Biochemist: The target is secoisolariciresinol dehydrogenase from Pentapetalae, possibly just one domain of it: MSANSSATPITKILDGKVALITGGASGIGESTTRLFVRHGAKVLIVDVQDDFGHSVCKDIGSDSISYIHCDVTNESNVEKAMDMAISKYGKLDIMFNNTGISSNIGSQI

The starting design is a 92-residue minibinder: MSIILRLLRRLRRRGQDTILIPNRGFEAEELMSPKVRFMVIREDEDGYIEVIKKNLTFREALRFARELLRKTGEVPEIRLFYVPPEVLAEAQ

Predicted complex (target, then binder):
């Protein structure tokens, strides 16, 4: 009896997309960064944690990832990061805003 | 968020079709799950939110949001609509 398994190819939902991920150097932002790259995206990580941001870029080790220091409460920092994504990757398709949730996700206890 | 949305509106005038996805407390794997549903919304300058379409997979939401941006010129947001219990159990 043949196995009734379906071998679904991994679909790169984000192939050809460029994303900027705020808070992308650690926690949920880092997980999102890695998942986006796995799904075909080029990602610019923005964070204030330079060591963690550079470490993620080294771990991934490809042209698909970059890091820039950015305080997201500073408008010129955010604009510079957006401009970097465009200059490096040619466009910006997705702004994934992950900052501002680390202290209380969804509710207070 | 108003900073980011304001800057994204400037980018739209410069020809960038950028959509906004605010993380509101979900895990990254929920974005790619075929069982999770999303909605596309529009937020005006006063902070009022209009739900434009709901009950979309992430891929459908990306496609719809991009089409909406191109037709209207307004920056859309993709937000979580529904996470079924079995997906939440898998995340643990």
């Amino acid at each position: 009896m043949s196995a009734n398994s379906s071998a679904t190819p991994i679909t790169k939902i984000l192939d050809g997309k460029v994303a900027l991920i705020t808070g992308g150097a650690s926690g949920i932002g880092e997980s999102t960064t890695r998942l986006f790259v796995r799904h075909g995206a080029k990602v610019l990580i923005v964070d204030v944690q330079d060591d963690f941001g550079h470490s993620v870029c080294k771990d991934i080790g490809s042209d698909s990832i970059s890091y820039i220091h950015c305080d997201v409460t500073n408008e010129s920092n955010v604009e510079k990061a957006m401009d970097m994504a465009i200059s490096k990757y040619g466009k910006l398709d997705i702004m994934f805003n992950n900052t501002g949730i680390s202290s209380n996700i969804g509710s207070q206890i | 968020m108003s900073i980011i949305l304001r800057l994204l509106r400037r980018l739209r005038r410069r020809g960038q079709d950028t959509i906004l996805i605010p993380n509101r407390g979900f895990e990254a794997e929920e974005l790619m799950s075929p069982k999770v549903r999303f909605m596309v919304i529009r937020e005006d300058e006063d902070g009022y939110i209009e739900v434009i379409k709901k009950n979309l997979t992430f891929r459908e939401a990306l496609r719809f949001a991009r089409e909406l941006l191109r037709k209207t010129g307004e920056v859309p947001e993709i937000r979580l609509f529904y996470v079924p219990p079995e997906v939440l159990a898998e995340a643990q």

How does it sit?

Structural biologist: The structures and binding outcomes here are all a model's in silico predictions, not measurements. The binder's first strand pairs with a target strand, its I19, I21 and N23 making backbone hydrogen bonds to target D93, M95 and N97. Its first helix lays I4, L7, L8 and L11 across target V78, M82, I86 and M95, while R6, R10 and R14 form salt bridges with target E75 and D83. Binder loop residues A28, L31 and M32 cover the target helix around T32, L35 and F36.

Biochemist: What's the predicted effect of L20->S + N23->R on binding?

Structural biologist: Neutral, so the starting design remains the incumbent, the best so far and the basis for the next step. Both mutations lie in the first strand. Serine gives up most of leucine's contact with target M95. Arginine trades target I101 for I28 but preserves the hydrogen bonds to N97 and N98, which may be why it is tolerated.

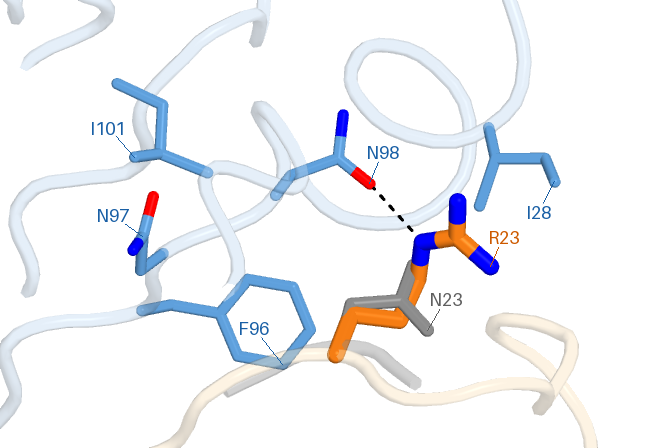
N23->R beside target I28, F96, N97, N98 and I101, with the old side chain gray, the new one orange and target residues blue. Each close-up shows one of several predicted models, with close polar atoms joined by dashes; a bond that most other predictions lack is treated as absent in the text.

Biochemist: I'm curious whether D17->Y + T18->P leaves the target bound more firmly than the incumbent does.

Structural biologist: No, less firmly in the prediction, so neither is kept. In this binder loop, position 17 only grazes the target either way. Proline loses threonine's hydrogen bond to the target L92 backbone and its contact with I94. Since proline cannot donate a hydrogen bond, it is the likelier cause.

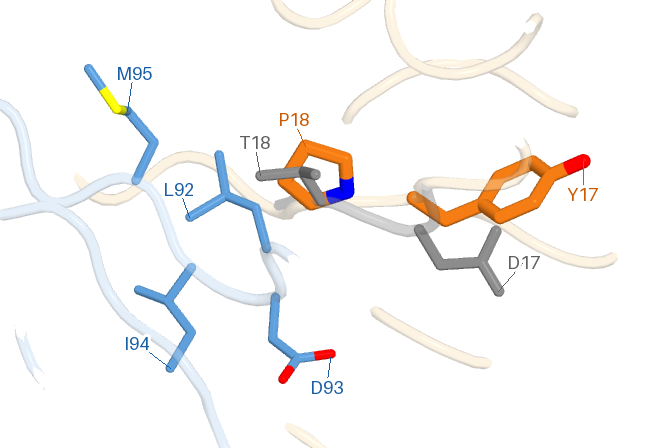
D17->Y + T18->P beside target L92, D93, I94 and M95.

Biochemist: Following L7->F + L20->P, how does the binder compare with the incumbent?

Structural biologist: It is predicted to bind worse, and is dropped. The pose changes, with helix position 7 leaving target E75 and E79 for target L20, T22 and M95. Strand position 20 loses its hold on target M95. Either the bulky ring or proline's poor fit in a strand could be responsible.

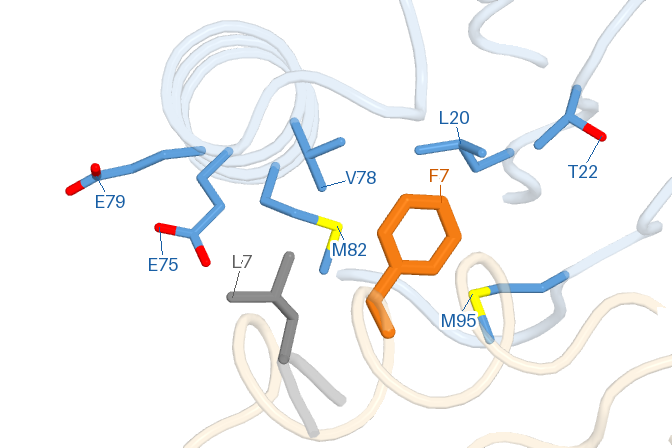
L7->F among target L20, T22, E75, V78, E79, M82 and M95.

Biochemist: What does L20->V + I21->L do to the strength of the complex?

Structural biologist: Weakens it greatly, as modelled, so the incumbent stays. Valine only brushes target M95. Leucine keeps the strand's backbone bonds and reaches target F36, but the binder loop loses contact with target S31, T32 and F36 while gaining I28. Leucine's different branching may crowd that loop.

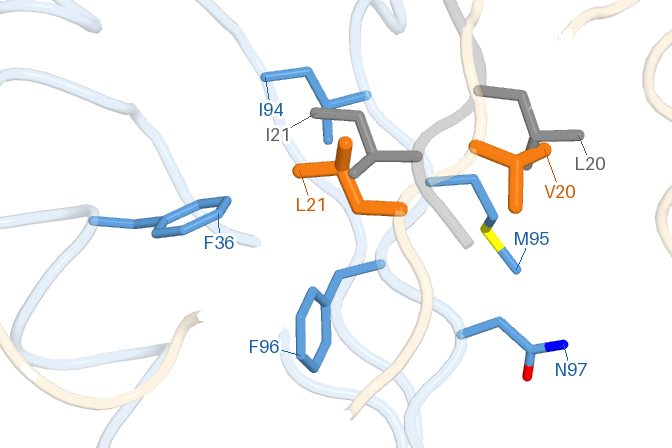
L20->V + I21->L beside target F36, I94, M95, F96 and N97.

Biochemist: What's the effect of T18->I + N23->M?

Structural biologist: Strongly negative in the prediction, and both are discarded. These nonpolar replacements lose the hydrogen bonds to target L92, N97 and N98, plausibly loosening both ends of the paired strand. Binder F26 also leaves target F96, and binder R66 loses its salt bridge to target D93.

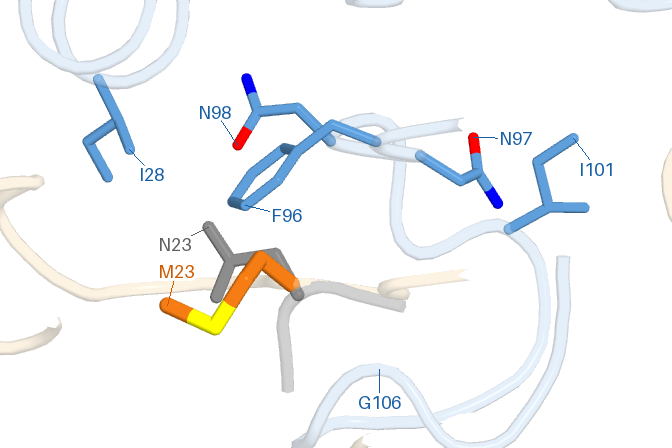
N23->M with target I28, F96, N97, N98 and I101.

Biochemist: Does I4->A + R10->M leave the target bound more firmly?

Structural biologist: No, the computed binding is weaker, so the incumbent holds. In the first helix, alanine still meets target M95 but no longer reaches N97, and uncharged methionine cannot replace arginine's salt bridge with target E75. Their contributions aren't separated here.

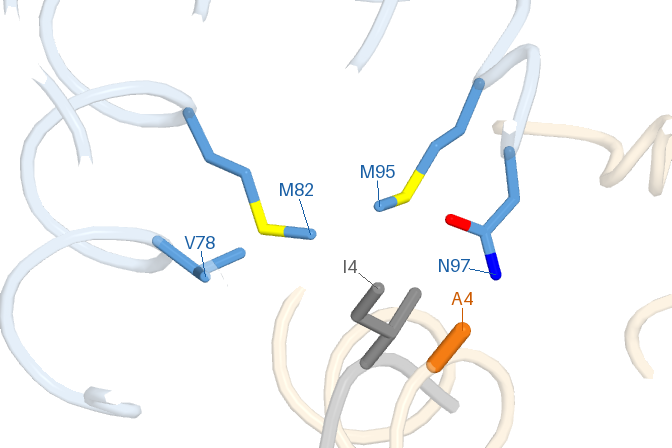
I4->A near target V78, M82, M95 and N97.

Biochemist: How does the binder compare after L8->Q + I21->P?

Structural biologist: It is predicted to bind far worse and is set aside. No reliable binding arrangement emerges, so I can't describe new contacts. Helix residue L8 normally rests on target M82 and M95, a greasy spot for glutamine. Proline at 21 lacks the backbone NH used in strand pairing. Either change could be disruptive.

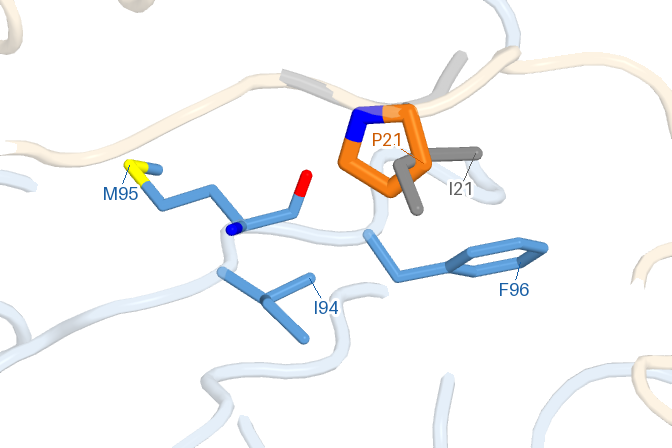
I21->P with target I94, M95 and F96.

Biochemist: What does N23->I + F58->P do to the complex?

Structural biologist: Weakens it sharply in the model, so neither carries forward. Isoleucine retains the backbone bond to target N97 but loses the hydrogen bond to N98, and binder loop contacts with target F96 and S31 disappear. Binder F58 only skims target I13 and L14, but proline removes even that and may distort the second helix.

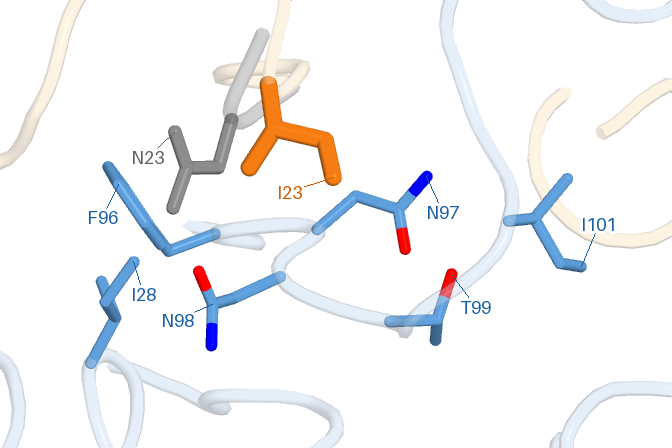
N23->I beside target I28, F96, N97, N98 and I101.

Biochemist: Briefly, what's the effect of D17->S + I21->L?

Structural biologist: Strongly negative, as computed, leaving the incumbent in place. The contacts don't explain it: loop position 17 stays peripheral, and leucine keeps the backbone bonds and the packing against target I94 and F96. Still, both steps containing I21->L fare badly, suggesting that isoleucine's shape or its preference for strands matters.

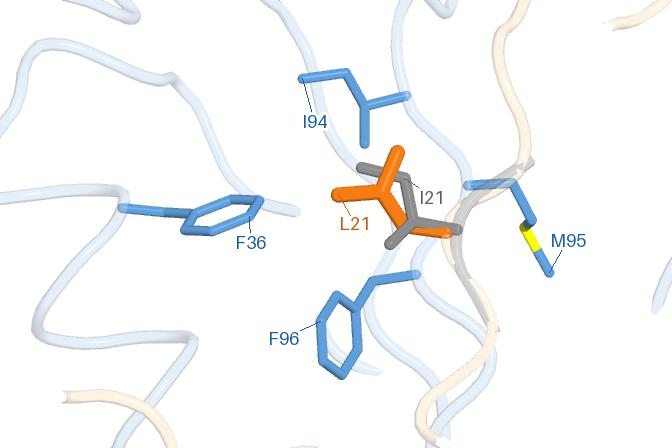
I21->L among target F36, I94, M95 and F96.

Biochemist: I'd like to know whether Q16->I + R66->E holds the target more firmly.

Structural biologist: Yes, more firmly by prediction, and this becomes the incumbent. In the second helix, R66 pairs with target D93 but sits near the like charge of target K17. Glutamate forms a salt bridge with that lysine instead. Loop residue I16 keeps contact with target I86, giving up K91 and a hydrogen bond to L92, while binder T18 gains target M95. Relieving repulsion is an appealing explanation, though the gain belongs to the pair.

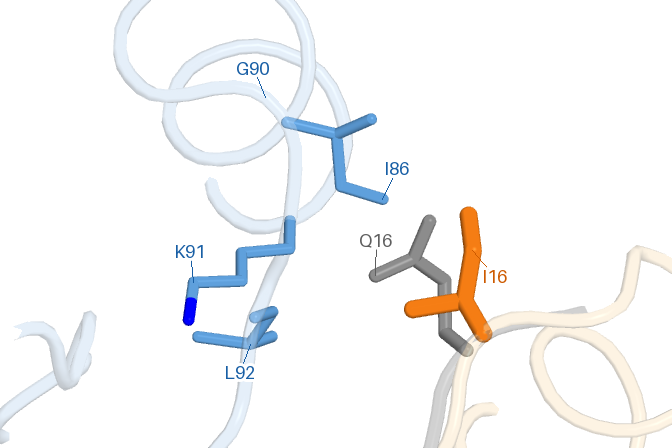
Q16->I beside target I86, G90, K91 and L92.

Biochemist: Following N23->T + R59->Q, how does the binder compare with this new incumbent?

Structural biologist: Its modelled binding is worse, so the pair is dropped. Position 59, in the second helix, touches target I13 either way. Threonine keeps the backbone bond to target N97 but misses the hydrogen bond to N98, so polarity without enough reach seems insufficient.

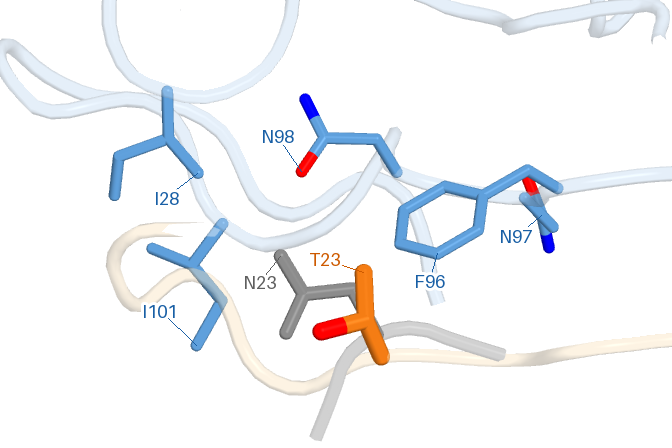
N23->T near target I28, F96, N97, N98 and I101.

Biochemist: What does L31->I + L62->A do to the strength of the complex?

Structural biologist: It is predicted to weaken it greatly, and neither is kept. Loop position 31 retains target F36 and F96 but loses L35, while alanine in the second helix no longer reaches target I94. Together they may leave gaps in the hydrophobic packing.

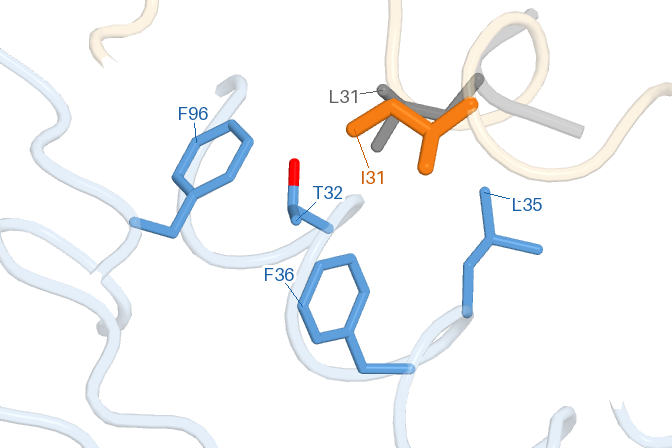
L31->I among target T32, L35, F36 and F96.

Biochemist: What's the expected effect of I19->M + A28->N?

Structural biologist: Negative, so the incumbent stands. Methionine preserves the strand pairing and picks up target I94, though binder L62 loses that same residue. In the loop, alanine nestles against target S31 and T32, whereas asparagine merely grazes L35. That spot may have room only for something small.

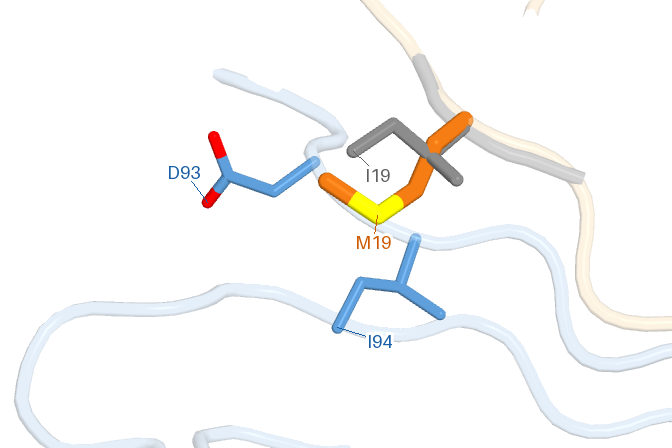
I19->M beside target D93 and I94.

Biochemist: Is the target held more firmly with I4->F + I19->T?

Structural biologist: No, far less firmly in the model, and both are discarded. Phenylalanine in the first helix adds target T22, V72 and V78, but the pose shifts and binder N23 loses its packing against target N98. Threonine keeps the strand's backbone bonds. The ring may wedge the binder out of position, or threonine may support its fold less well.

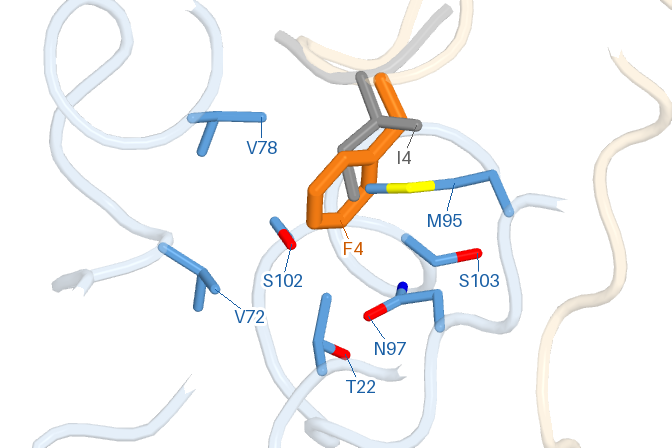
I4->F among target T22, V72, V78, M95 and N97.

Biochemist: After I4->V + F26->I, how does the binder compare?

Structural biologist: It is predicted to bind comparably, so the incumbent is unchanged. Valine keeps target M95 but loses N97, loop position 26 leaves target F96, and binder L62 leaves target I94. Those lost contacts therefore look dispensable, which cautions against blaming them for earlier setbacks.

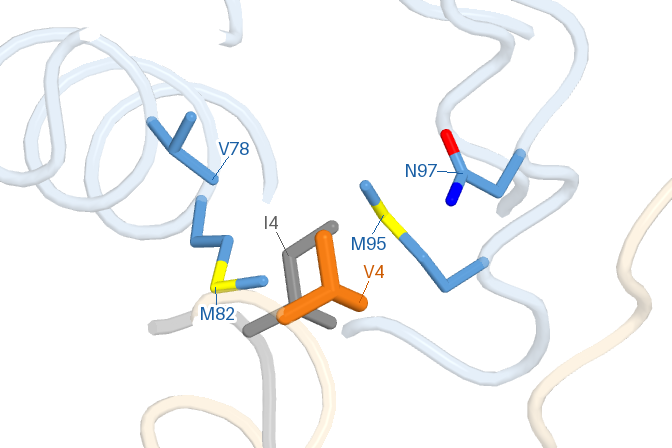
I4->V near target V78, M82, M95 and N97.

Biochemist: What does F26->H + L31->E do to the complex?

Structural biologist: Weakens it severely, as computed, so it goes no further. Histidine finds no stable partner, and glutamate only brushes target L35, where leucine lies against L35, F36 and F96. The pose shifts, separating binder A28 from target S31 and T32, and binder I4 from target N97. Since F26 seems replaceable, I suspect the cost of putting charge against a hydrophobic patch.

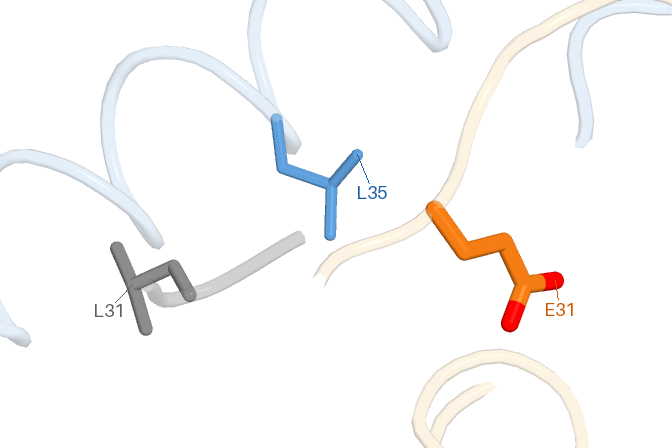
L31->E near target L35, with the old binder laid onto the new pose.

Biochemist: What's the effect of T18->Q + L62->F on binding?

Structural biologist: Strongly negative by prediction, and the incumbent remains. Phenylalanine in the second helix adds target L14 and K17, but glutamine loses the loop's hydrogen bond to target L92 and its contacts with I94 and M95. This fits the other T18 replacements, although the larger ring could also cause crowding.

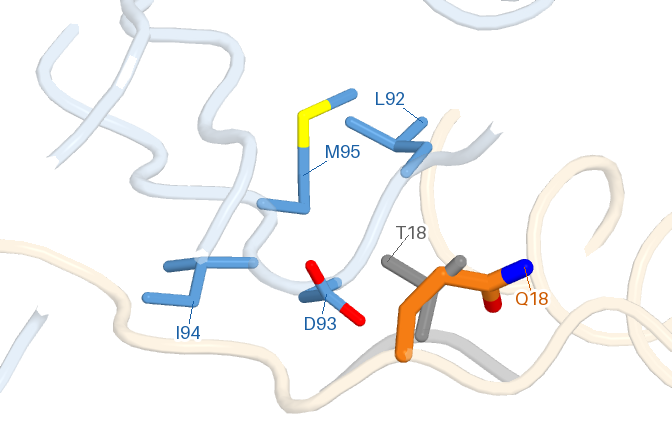
T18->Q beside target L92, D93, I94 and M95.

Biochemist: Does P22->E + E27->P leave the target bound more firmly than the incumbent does?

Structural biologist: Yes, more firmly in the prediction, and both are kept. Proline at strand position 22 hardly meets target N97, whereas glutamate lies against it and forms a hydrogen bond. Proline at 27 makes no lasting target contact but might stiffen its loop. Either could help, and the pair comes out ahead despite lost packing of binder N23, F26 and L31 against target N98, F96 and F36, respectively.

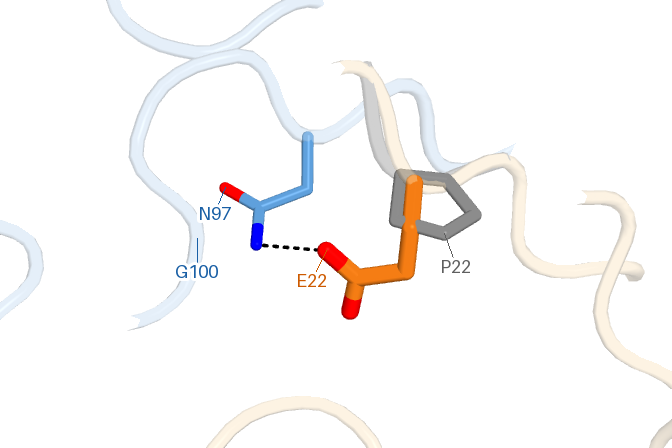
P22->E beside target N97 and G100.

Biochemist: Which design comes out best overall?

Structural biologist: The one carrying Q16->I + P22->E + E27->P + R66->E, which has a confidently modelled interface and is predicted to bind better than the start. Its sequence is: MSIILRLLRRLRRRGIDTILIENRGFPAEELMSPKVRFMVIREDEDGYIEVIKKNLTFREALRFAEELLRKTGEVPEIRLFYVPPEVLAEAQ

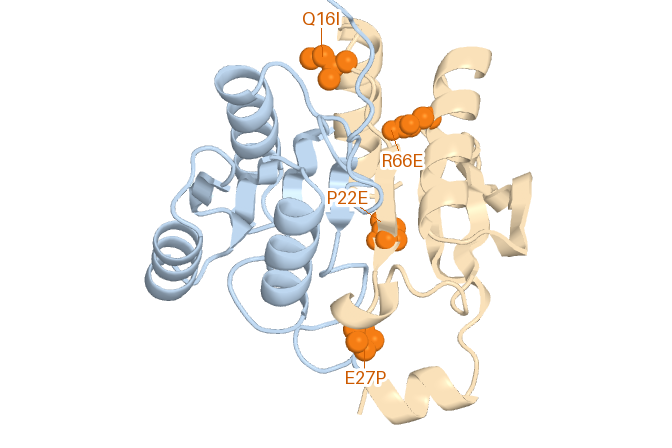
The whole final complex, with the target pale blue, the binder pale orange and the side chains that differ from the start as orange spheres.

Biochemist: So what does this target want from a binder?

Structural biologist: The mutations come in pairs, so preferences at single positions are inferences. The predictions favor a binder strand paired with target D93 through N97, with isoleucine at 21 and hydrogen bonds at both ends: threonine at 18 to target L92, and asparagine, or perhaps arginine, at 23 to target N98.

They also favor aliphatic side chains at binder 4, 7, 8 and 11 over the patch around target M82 and M95, bordered by arginines facing target E75 and D83. The binder loop does best with a small residue at 28 and leucine at 31. Glutamate at 66, facing target K17, is favored together with isoleucine at 16, as is glutamate at 22, facing target N97, together with proline at 27.

The predictions argue against proline at binder 18, 20, 21 or 58, leucine at 21, and polar or charged replacements at 8 and 31. Designs with phenylalanine at 4, 7 or 62 also fare worse, even though the ring touches more of the target.